# Mutations at the interface of an antibody Fv with a Moraxella SH3b domain-containing protein

The target was an SH3b domain-containing protein from Moraxella.

Target sequence: MQLPANAIGPAGRINSGYACTNSGGNLILRAGPGQQFAKLSGIKYGTTLPVIGSATGRDGMLWYKVRHGKRIGWVRYDYVCGL

Starting Fv, numbered sequentially along each chain: VH: QVQLQESGPGLVKPSETLSLTCTVSGGSISSDGAFWGWIRQPPGKGLEWIGSINYLRDTFYNPSLKSRVTISVDTSKNQFSLKMNSMTAADTAVYYCARAGSDDDDDDGDGDSPLFDYWGQGTLVTVSS VL: QSALTQPPSVSGAPGQRVAISCTGSSANIGAGDSVHWYQQLPRTAPKLLIYGNSKRPSGVPDRFSGSQSGTSASLVITGLQPEDEADYFCQSYQPGEKAQVFGTGTKVTVL

In silico complex, binder last:
């Protein structure tokens, strides 16, 4: 099942980035905005991630809500590039 | 086993541009998605990260140096390079190239800092007054 | 940017315990990112010693241990040996600047 195009910015563009860990390893997709939330899966570096929301976690950091395959989850803002 | 070797001039005149190349052997610059970094150390002082690049040319720089630094990669030669403009005496240092990787844990990018697991021998660059 | 703060030097006799602090801030160590440690023997390149706060690469003796709490990290050497005489550097990531930050370095002297 495909999600509708839902990260569209003011100009009608899809608001998508890509996984860009600083170490080049996989990016953890989490069940919520914080490291205290369970891992759902790993995201390979460079994978396109539609951004569908955001929240500030307990850590004070911005977290993006993203789509990865069949899953919706959360990644820390600084690991998403190309926005 | 991955090996890194710096090459370039050991002397640079004030205001000129430093150009260094790091040649990677024993592994491919494109493998594992690793980053490739430049780090310098003024004589008798500590380490300062300059910047890092991956085979896709995603590049990150030390904010204090960003205005005068360019890092590039040539995957066909298995090399990456540093250019630093407007050199001064304060830029005299040993320049290292290094491979930056992740922690050993899979899927750990949301609290992970790069670790530099392979280093070149370093090359001294002196900026003459 | 700002370096992580380490004591300039520590010393101990063979067999003793020494500890090296690495003090950062909420902008780096306190942001939840791992701390790594490097050993630099005289006239050599740094070598990875501890990663992920507390993990040892293959070949690093278990007398080296690391920890992280709050905005600080610590490297402990137990059973100090003459070959441990070196400079030691911590390293962390700074998300707000997307930067790698090294500590100021600590010279360990074996008496």

All structures and changes in binding described here were predicted computationally, and none was measured.

## The acidic heavy-chain contacts and their surroundings

The first step, heavy-chain D110Y, replaced a CDR-H3 aspartate that formed a salt bridge with target R30, lay against I28, W63 and Y79, and hydrogen-bonded through its backbone to Q35. Predicted binding was reduced, and the starting design remained the incumbent. The variant could not be placed reliably, but losing the charge opposite R30 was a plausible cause.

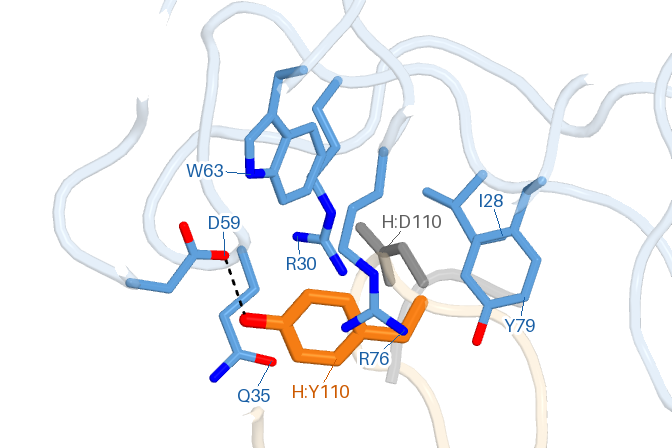
Heavy-chain D110Y, with the old side chain in gray, the new in orange, and target residues including R30, W63 and Y79 in blue. The close-ups each come from a single predicted structure, whose polar contacts are dashed; only those that persist from model to model count as bonds in the text.

Heavy-chain D58S shortened a CDR-H2 residue that hydrogen-bonded to target Y18 and Y45 and rested on Y18. The modelled interaction became weaker. No dependable structure emerged, though serine was probably too short to replace the carboxylate between the tyrosines.

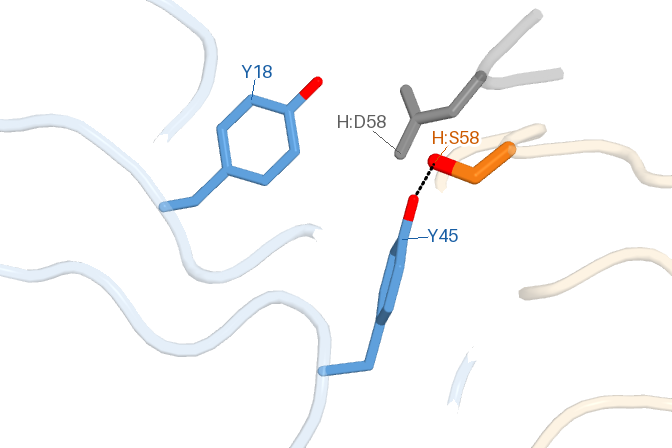
Heavy-chain D58S beside target Y18 and Y45.

Heavy-chain D108S + light-chain G96F altered two marginal residues, the first grazing target N26 and I28 and the second target Y77. Predicted binding was essentially unchanged, and neither mutation was kept. Heavy-chain S108 met target G25 and formed a backbone hydrogen bond with N26, while the light-chain F96 backbone bonded to target Y77. These gains may have been cancelled as heavy-chain G109 lost its bond to target N26 and heavy-chain D110 left target I28.

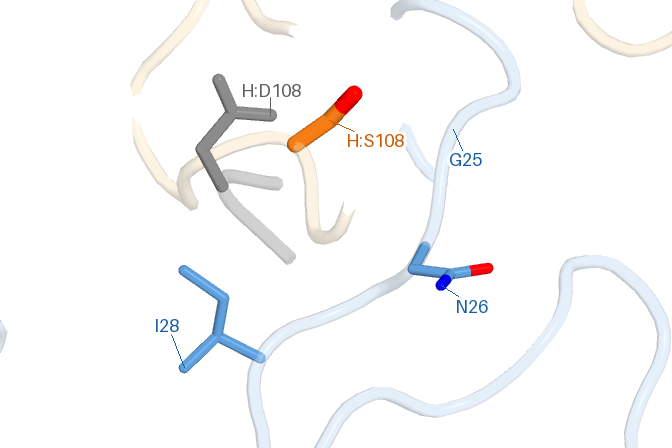
Heavy-chain D108S with target G25, N26 and I28.

In heavy-chain F60L + light-chain G32A, the phenylalanine had only brushed target N22 and C81, and the glycine target Q35. The pair was predicted to be tolerated, without displacing the incumbent. Neither new side chain made substantial contact, but the binder shifted. New contacts, including heavy-chain S102 with target N26, apparently balanced losses such as the bond from heavy-chain N54 to target Y45.

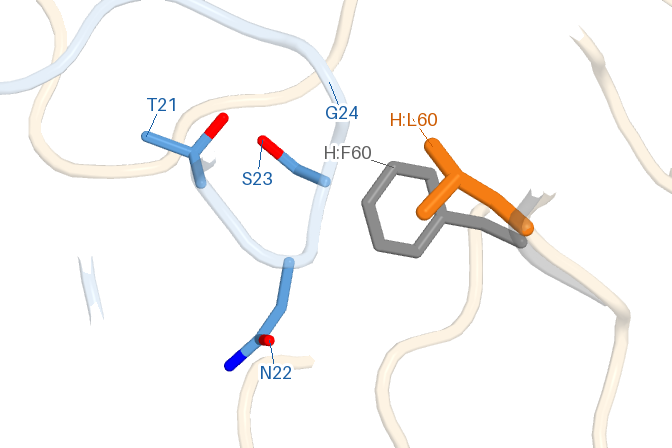
Heavy-chain F60L near target N22, S23 and G24, with the old binder superposed on the new pose.

## The light-chain loops and the heavy-chain loops across from them

Light-chain P95V exchanged a CDR-L3 proline that rested on target M61. Predicted binding improved, and the variant became the incumbent. Valine kept the M61 contact and light-chain Y93 settled against target D78, although CDR-H3 lost contacts with target N26 and I28. A branched hydrophobic residue, free of proline's backbone constraint, may have let the loop fit better.

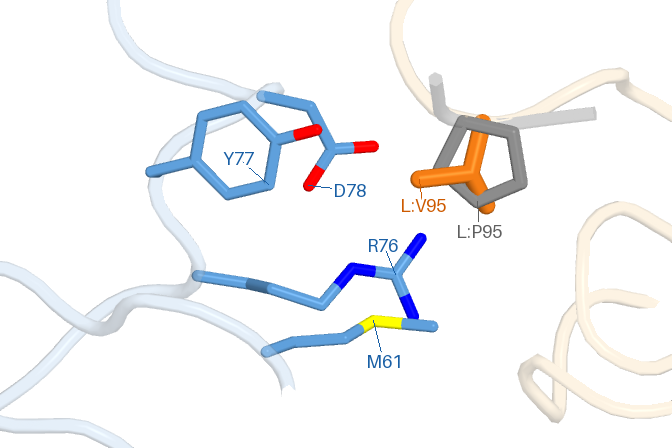
Light-chain P95V with target M61, R76, Y77 and D78.

The next step, heavy-chain G101V + G111R, replaced two glycines that scarcely reached the target, the first near S23 and the second near T21 to S23 and Y79. The modelled interaction weakened. The arginine packed against and hydrogen-bonded to target Q35, the valine stayed peripheral, and light-chain Y93 lost contact with target Y79. The contacts gave no clear explanation, although CDR-H3 may have needed the flexibility of either glycine.

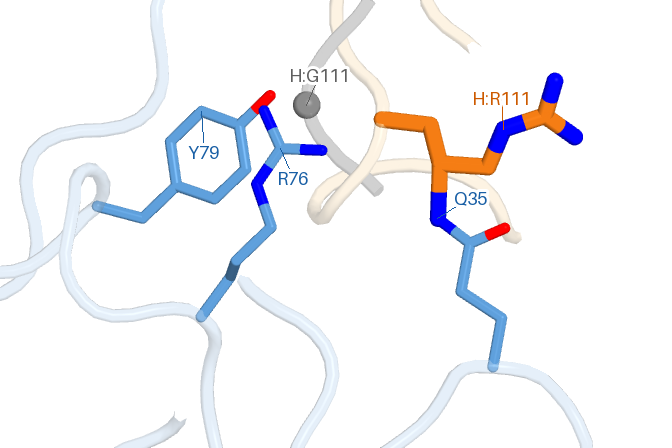
Heavy-chain G111R near target Q35, R76 and Y79, with the old binder superposed on the new pose.

Light-chain D33E lengthened a CDR-L1 residue that formed a salt bridge with target R76 and a hydrogen bond with Y79. The mutation was predicted to be damaging. Glutamate preserved both interactions but brought its charge close to target D78, and light-chain Y93 lost its packing on target D78 and Y79. In this background, repulsion or disturbance of the tyrosine may have been responsible.

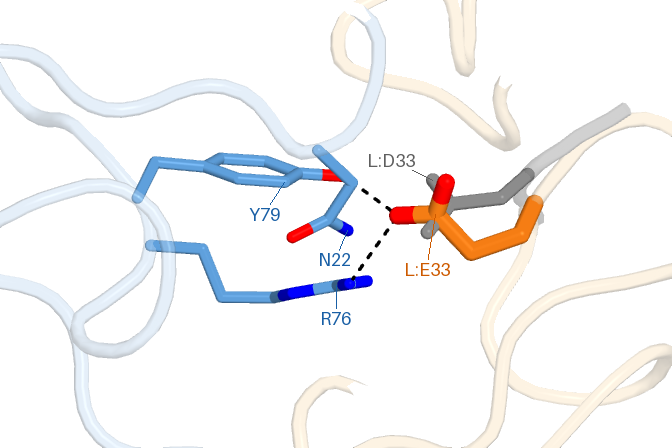
Light-chain D33E with target N22, R76 and Y79.

Heavy-chain D58R reversed the charge of the aspartate that packed against and hydrogen-bonded to target Y18 and Y45. Predicted binding fell. Arginine reached instead to target C20, T21, N22 and C81, the binder moved, and heavy-chain D110 lost its salt bridge to target R30. Together with the serine result, this suggested that aspartate was particularly suited to the tyrosine pair.

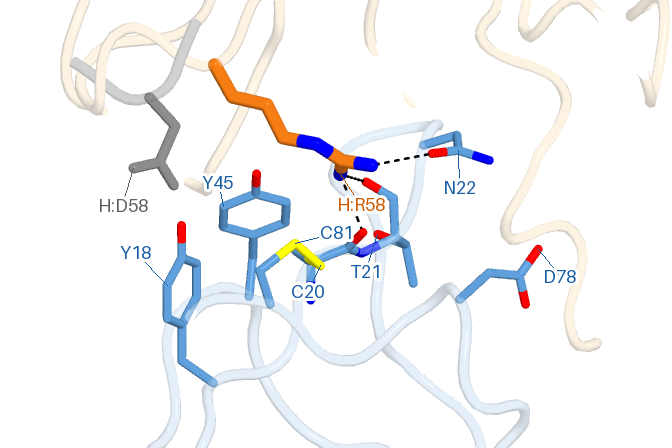
Heavy-chain D58R among target Y18, C20, T21, N22, Y45 and C81.

Light-chain Y93S removed a ring that lay against target N22, D78 and Y79 and hydrogen-bonded to D78. The modelled interaction grew stronger, and the mutation joined light-chain P95V in the incumbent. Serine hydrogen-bonded to target N22, while heavy-chain D112 gained bonds to target N22 and S23. The smaller residue probably allowed CDR-H3 to engage this target loop more closely.

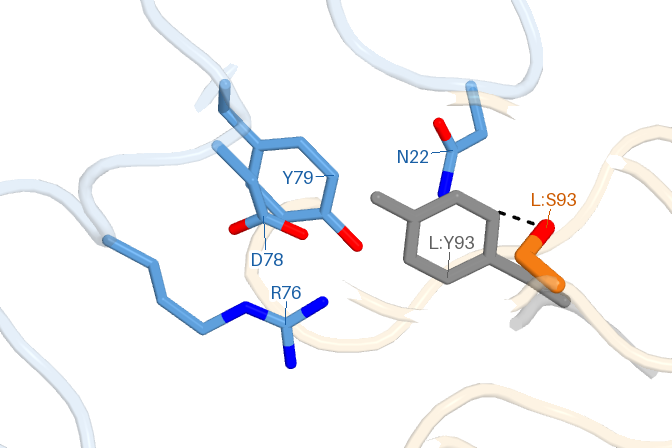
Light-chain Y93S with target N22, R76, D78 and Y79.

## The heavy chain near target S23, K44 and Y45

Heavy-chain D32S neutralized a CDR-H1 aspartate that, in the incumbent, formed a salt bridge with target K44. Predicted binding was reduced. Serine found no lasting contact, and heavy-chain D58 lost its hold on target Y18, so the charge pair may also have steadied the neighbouring interface.

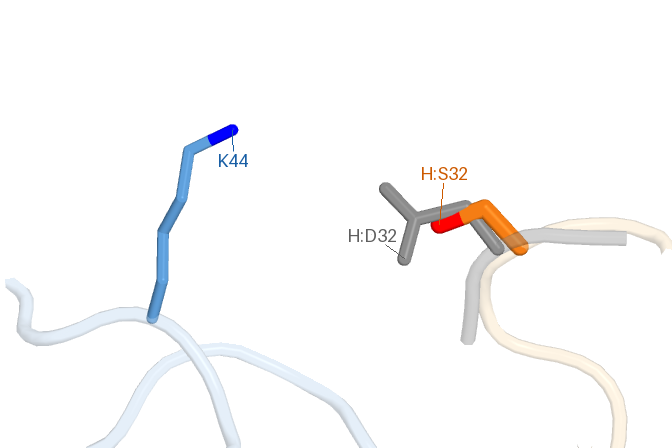
Heavy-chain D32S beside target K44.

Heavy-chain F35Y added a hydroxyl to a ring seated against target S23, G24 and Y45. The modelled interaction became much weaker. Tyrosine retained that packing, also met target N22, and hydrogen-bonded to Y45 and the T21 backbone, so the contacts did not explain the result. Burying a polar group may have cost more than the new bonds returned.

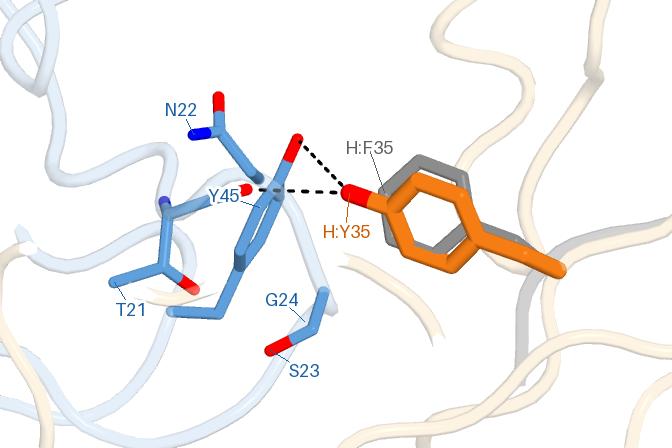
Heavy-chain F35Y with target T21 to G24 and Y45.

Heavy-chain S102T placed a methyl group on a CDR-H3 serine that touched target S23. It was predicted to be damaging. Threonine lay against target G25 instead, the bonds from heavy-chain G111 and D112 to target N22 and S23 were rearranged, and heavy-chain D110 lost its packing on target Q35. The branch may have pushed the loop into a less favorable shape.

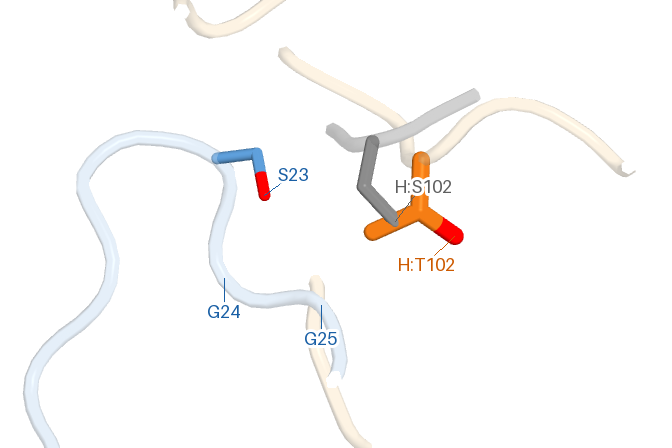
Heavy-chain S102T with target S23, G24 and G25.

## The light-chain face and the CDR-H2 edge

Light-chain V95P restored the original proline where valine now contacted target M61 and Y77. Predicted binding was greatly reduced, and valine stayed. The variant's position on the target was too uncertain to interpret, but the result agreed with the earlier preference for valine, now with serine at light-chain position 93.

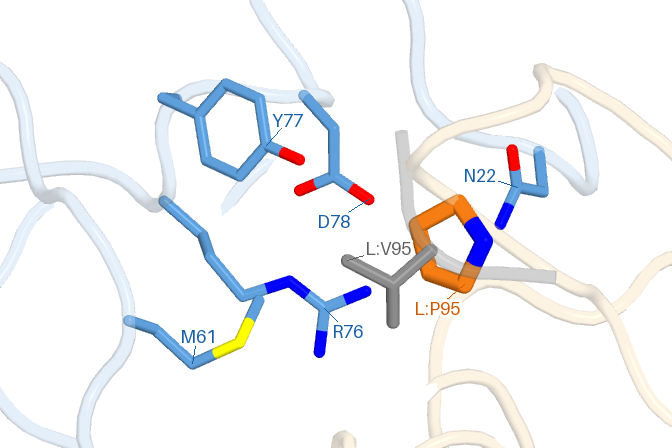
Light-chain V95P near target M61, Y77 and D78, with the variant superposed on the earlier design's pose.

Heavy-chain N54L + light-chain D33E changed an asparagine that hydrogen-bonded to target Y45 and the aspartate that engaged target R76 and Y79. The combination was predicted to be advantageous, and both mutations entered the incumbent. Leucine packed against target Y45, and heavy-chain Y55 engaged target G24 and Y45 as heavy-chain F35 and L56 gave up contacts there. Glutamate kept the aspartate's partners and added a bond to target N22, while again lying close to D78.

Light-chain D33E alone had reduced predicted binding, but that was before light-chain Y93S. Either the leucine outweighed its cost or the smaller residue at position 93 made room for glutamate; no variant separated these possibilities.

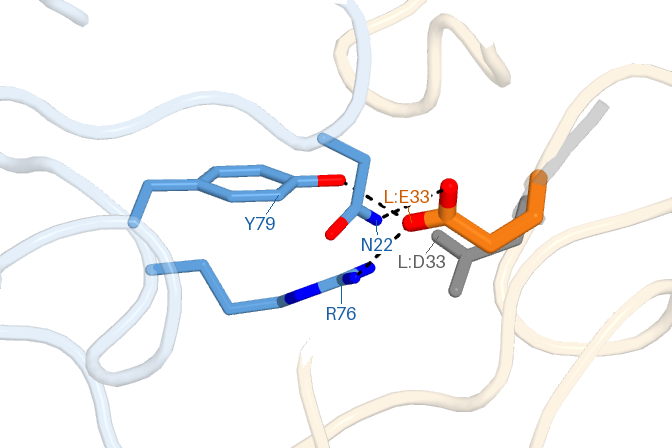
Light-chain D33E, made alongside heavy-chain N54L, with target N22, R76 and Y79.

Light-chain G32L + K98S replaced a glycine that skimmed target Q35 and a lysine that lay against target C20 and hydrogen-bonded to N22 and the backbones of C20 and D78. The modelled interaction weakened sharply. Leucine reached Q35, but serine hardly met N22, and heavy-chain Y55 lost its contacts with target G24 and Y45. Loss of the lysine's bonds was a likely cause, although the leucine could have contributed.

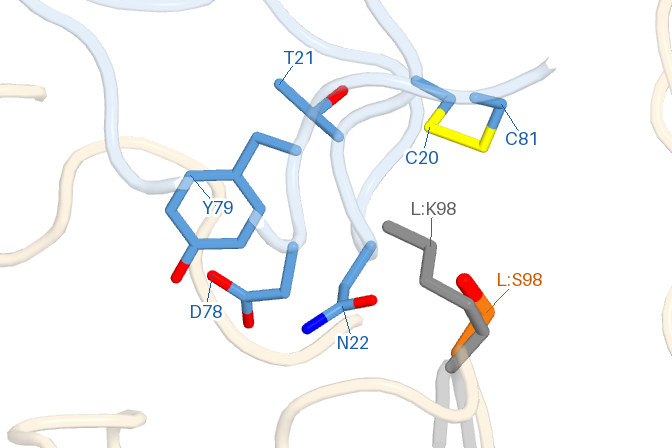
Light-chain K98S with target residues including C20, N22 and D78.

Light-chain G32T + K98Y revisited the same glycine near target Q35 and the same lysine linking target C20, N22 and D78. This pair was predicted to be severely damaging, and no reliable arrangement of the complex was obtained. Tyrosine presumably could not reproduce the bonds of the lysine's ammonium group, but the effect could again not be separated from loss of the glycine.

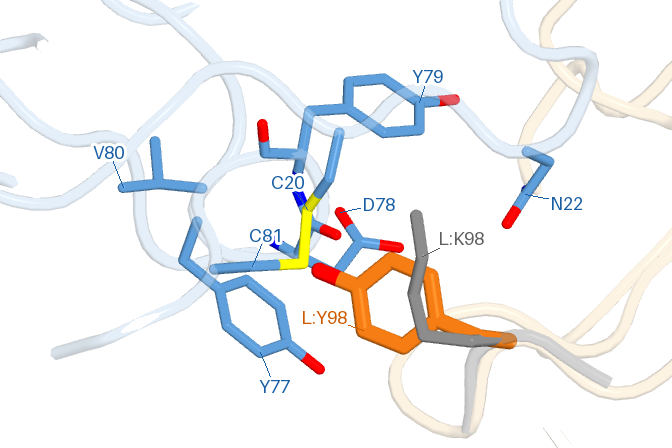
Light-chain K98Y near target C20, N22 and D78, with the variant superposed on the earlier design's pose.

In heavy-chain Y55R + D108V, the tyrosine had packed against target G24 and Y45 and bonded to the G24 backbone, whereas the aspartate had only grazed target I28, R30 and K39. Predicted binding was about the same, so the incumbent stood. Arginine kept the bond and the Y45 contact but not the packing on G24. Valine met target T21 and G25 and formed a backbone hydrogen bond with N26, possibly offsetting losses elsewhere.

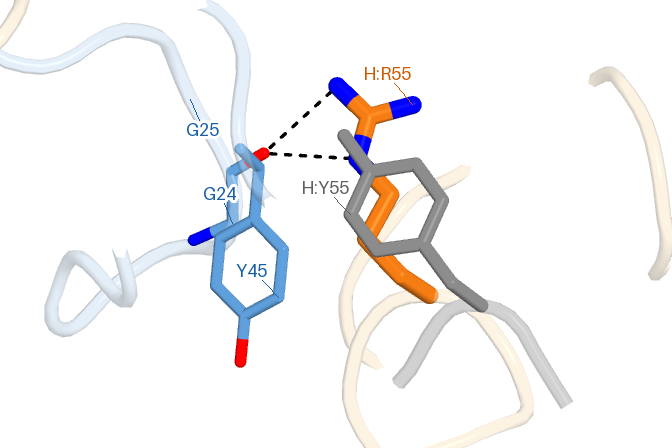
Heavy-chain Y55R, made alongside D108V, with target G24, G25 and Y45.

Heavy-chain Y55R was then made alone, removing the same ring from target G24 and Y45. The modelled interaction became weaker. Arginine again bonded to the G24 backbone and touched Y45, while heavy-chain L54 gained contact with target G24. The aromatic ring probably fitted this surface better, and comparison with the preceding step implied that heavy-chain D108V had compensated for its loss.

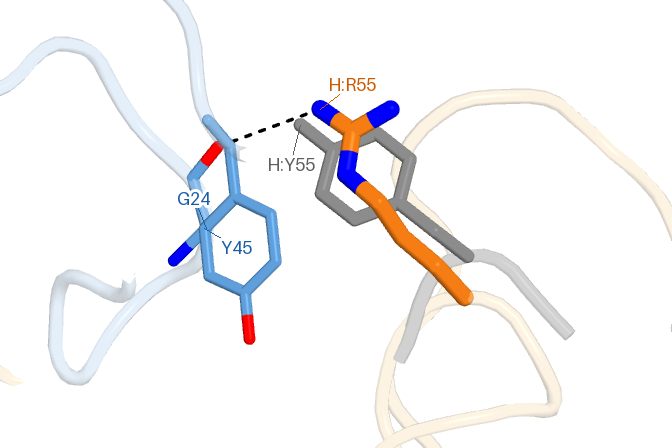
Heavy-chain Y55R alone, with target G24 and Y45.

## The interface as a whole

The best design carried heavy-chain N54L and light-chain D33E + Y93S + P95V. Its predicted binding was greatly improved over the start, and its interface was modelled with moderate confidence.

Final Fv: VH: QVQLQESGPGLVKPSETLSLTCTVSGGSISSDGAFWGWIRQPPGKGLEWIGSILYLRDTFYNPSLKSRVTISVDTSKNQFSLKMNSMTAADTAVYYCARAGSDDDDDDGDGDSPLFDYWGQGTLVTVSS VL: QSALTQPPSVSGAPGQRVAISCTGSSANIGAGESVHWYQQLPRTAPKLLIYGNSKRPSGVPDRFSGSQSGTSASLVITGLQPEDEADYFCQSSQVGEKAQVFGTGTKVTVL

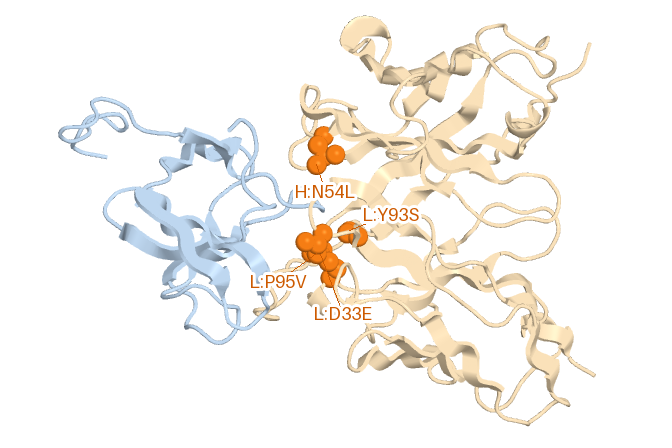
The final complex, with the target in pale blue, the binder in pale orange and the side chains that differ from the start as orange spheres.

The predictions favored acidic residues at several anchors: heavy-chain D110 opposite target R30, heavy-chain D58 between target Y18 and Y45, and a carboxylate at light-chain position 33 opposite target R76. Glutamate at that position was advantageous only as part of a combination. Aspartate was also preferred to serine at heavy-chain position 32, although its bridge to target K44 was not among the final contacts.

Around target N22 and S23, the model favored small residues at light-chain S93 and heavy-chain S102 and an unsubstituted ring at heavy-chain F35, with heavy-chain D112 and P114 lying against the same loop. Hydrophobic or aromatic side chains suited the flanks, with light-chain V95 on target M61 and Y77, and heavy-chain Y55, probably helped by L54, on target Y45. Light-chain K98 appeared to supply a useful long hydrogen-bond donor for the target C20 and D78 backbones, though it was never changed apart from light-chain G32.

The predictions argued against removing the acidic anchors, restoring proline at light-chain position 95, replacing light-chain G32 and K98 together, or enlarging heavy-chain G101 and G111 together. They also disfavored extra bulk at heavy-chain positions 35 and 102, even when it brought new hydrogen bonds.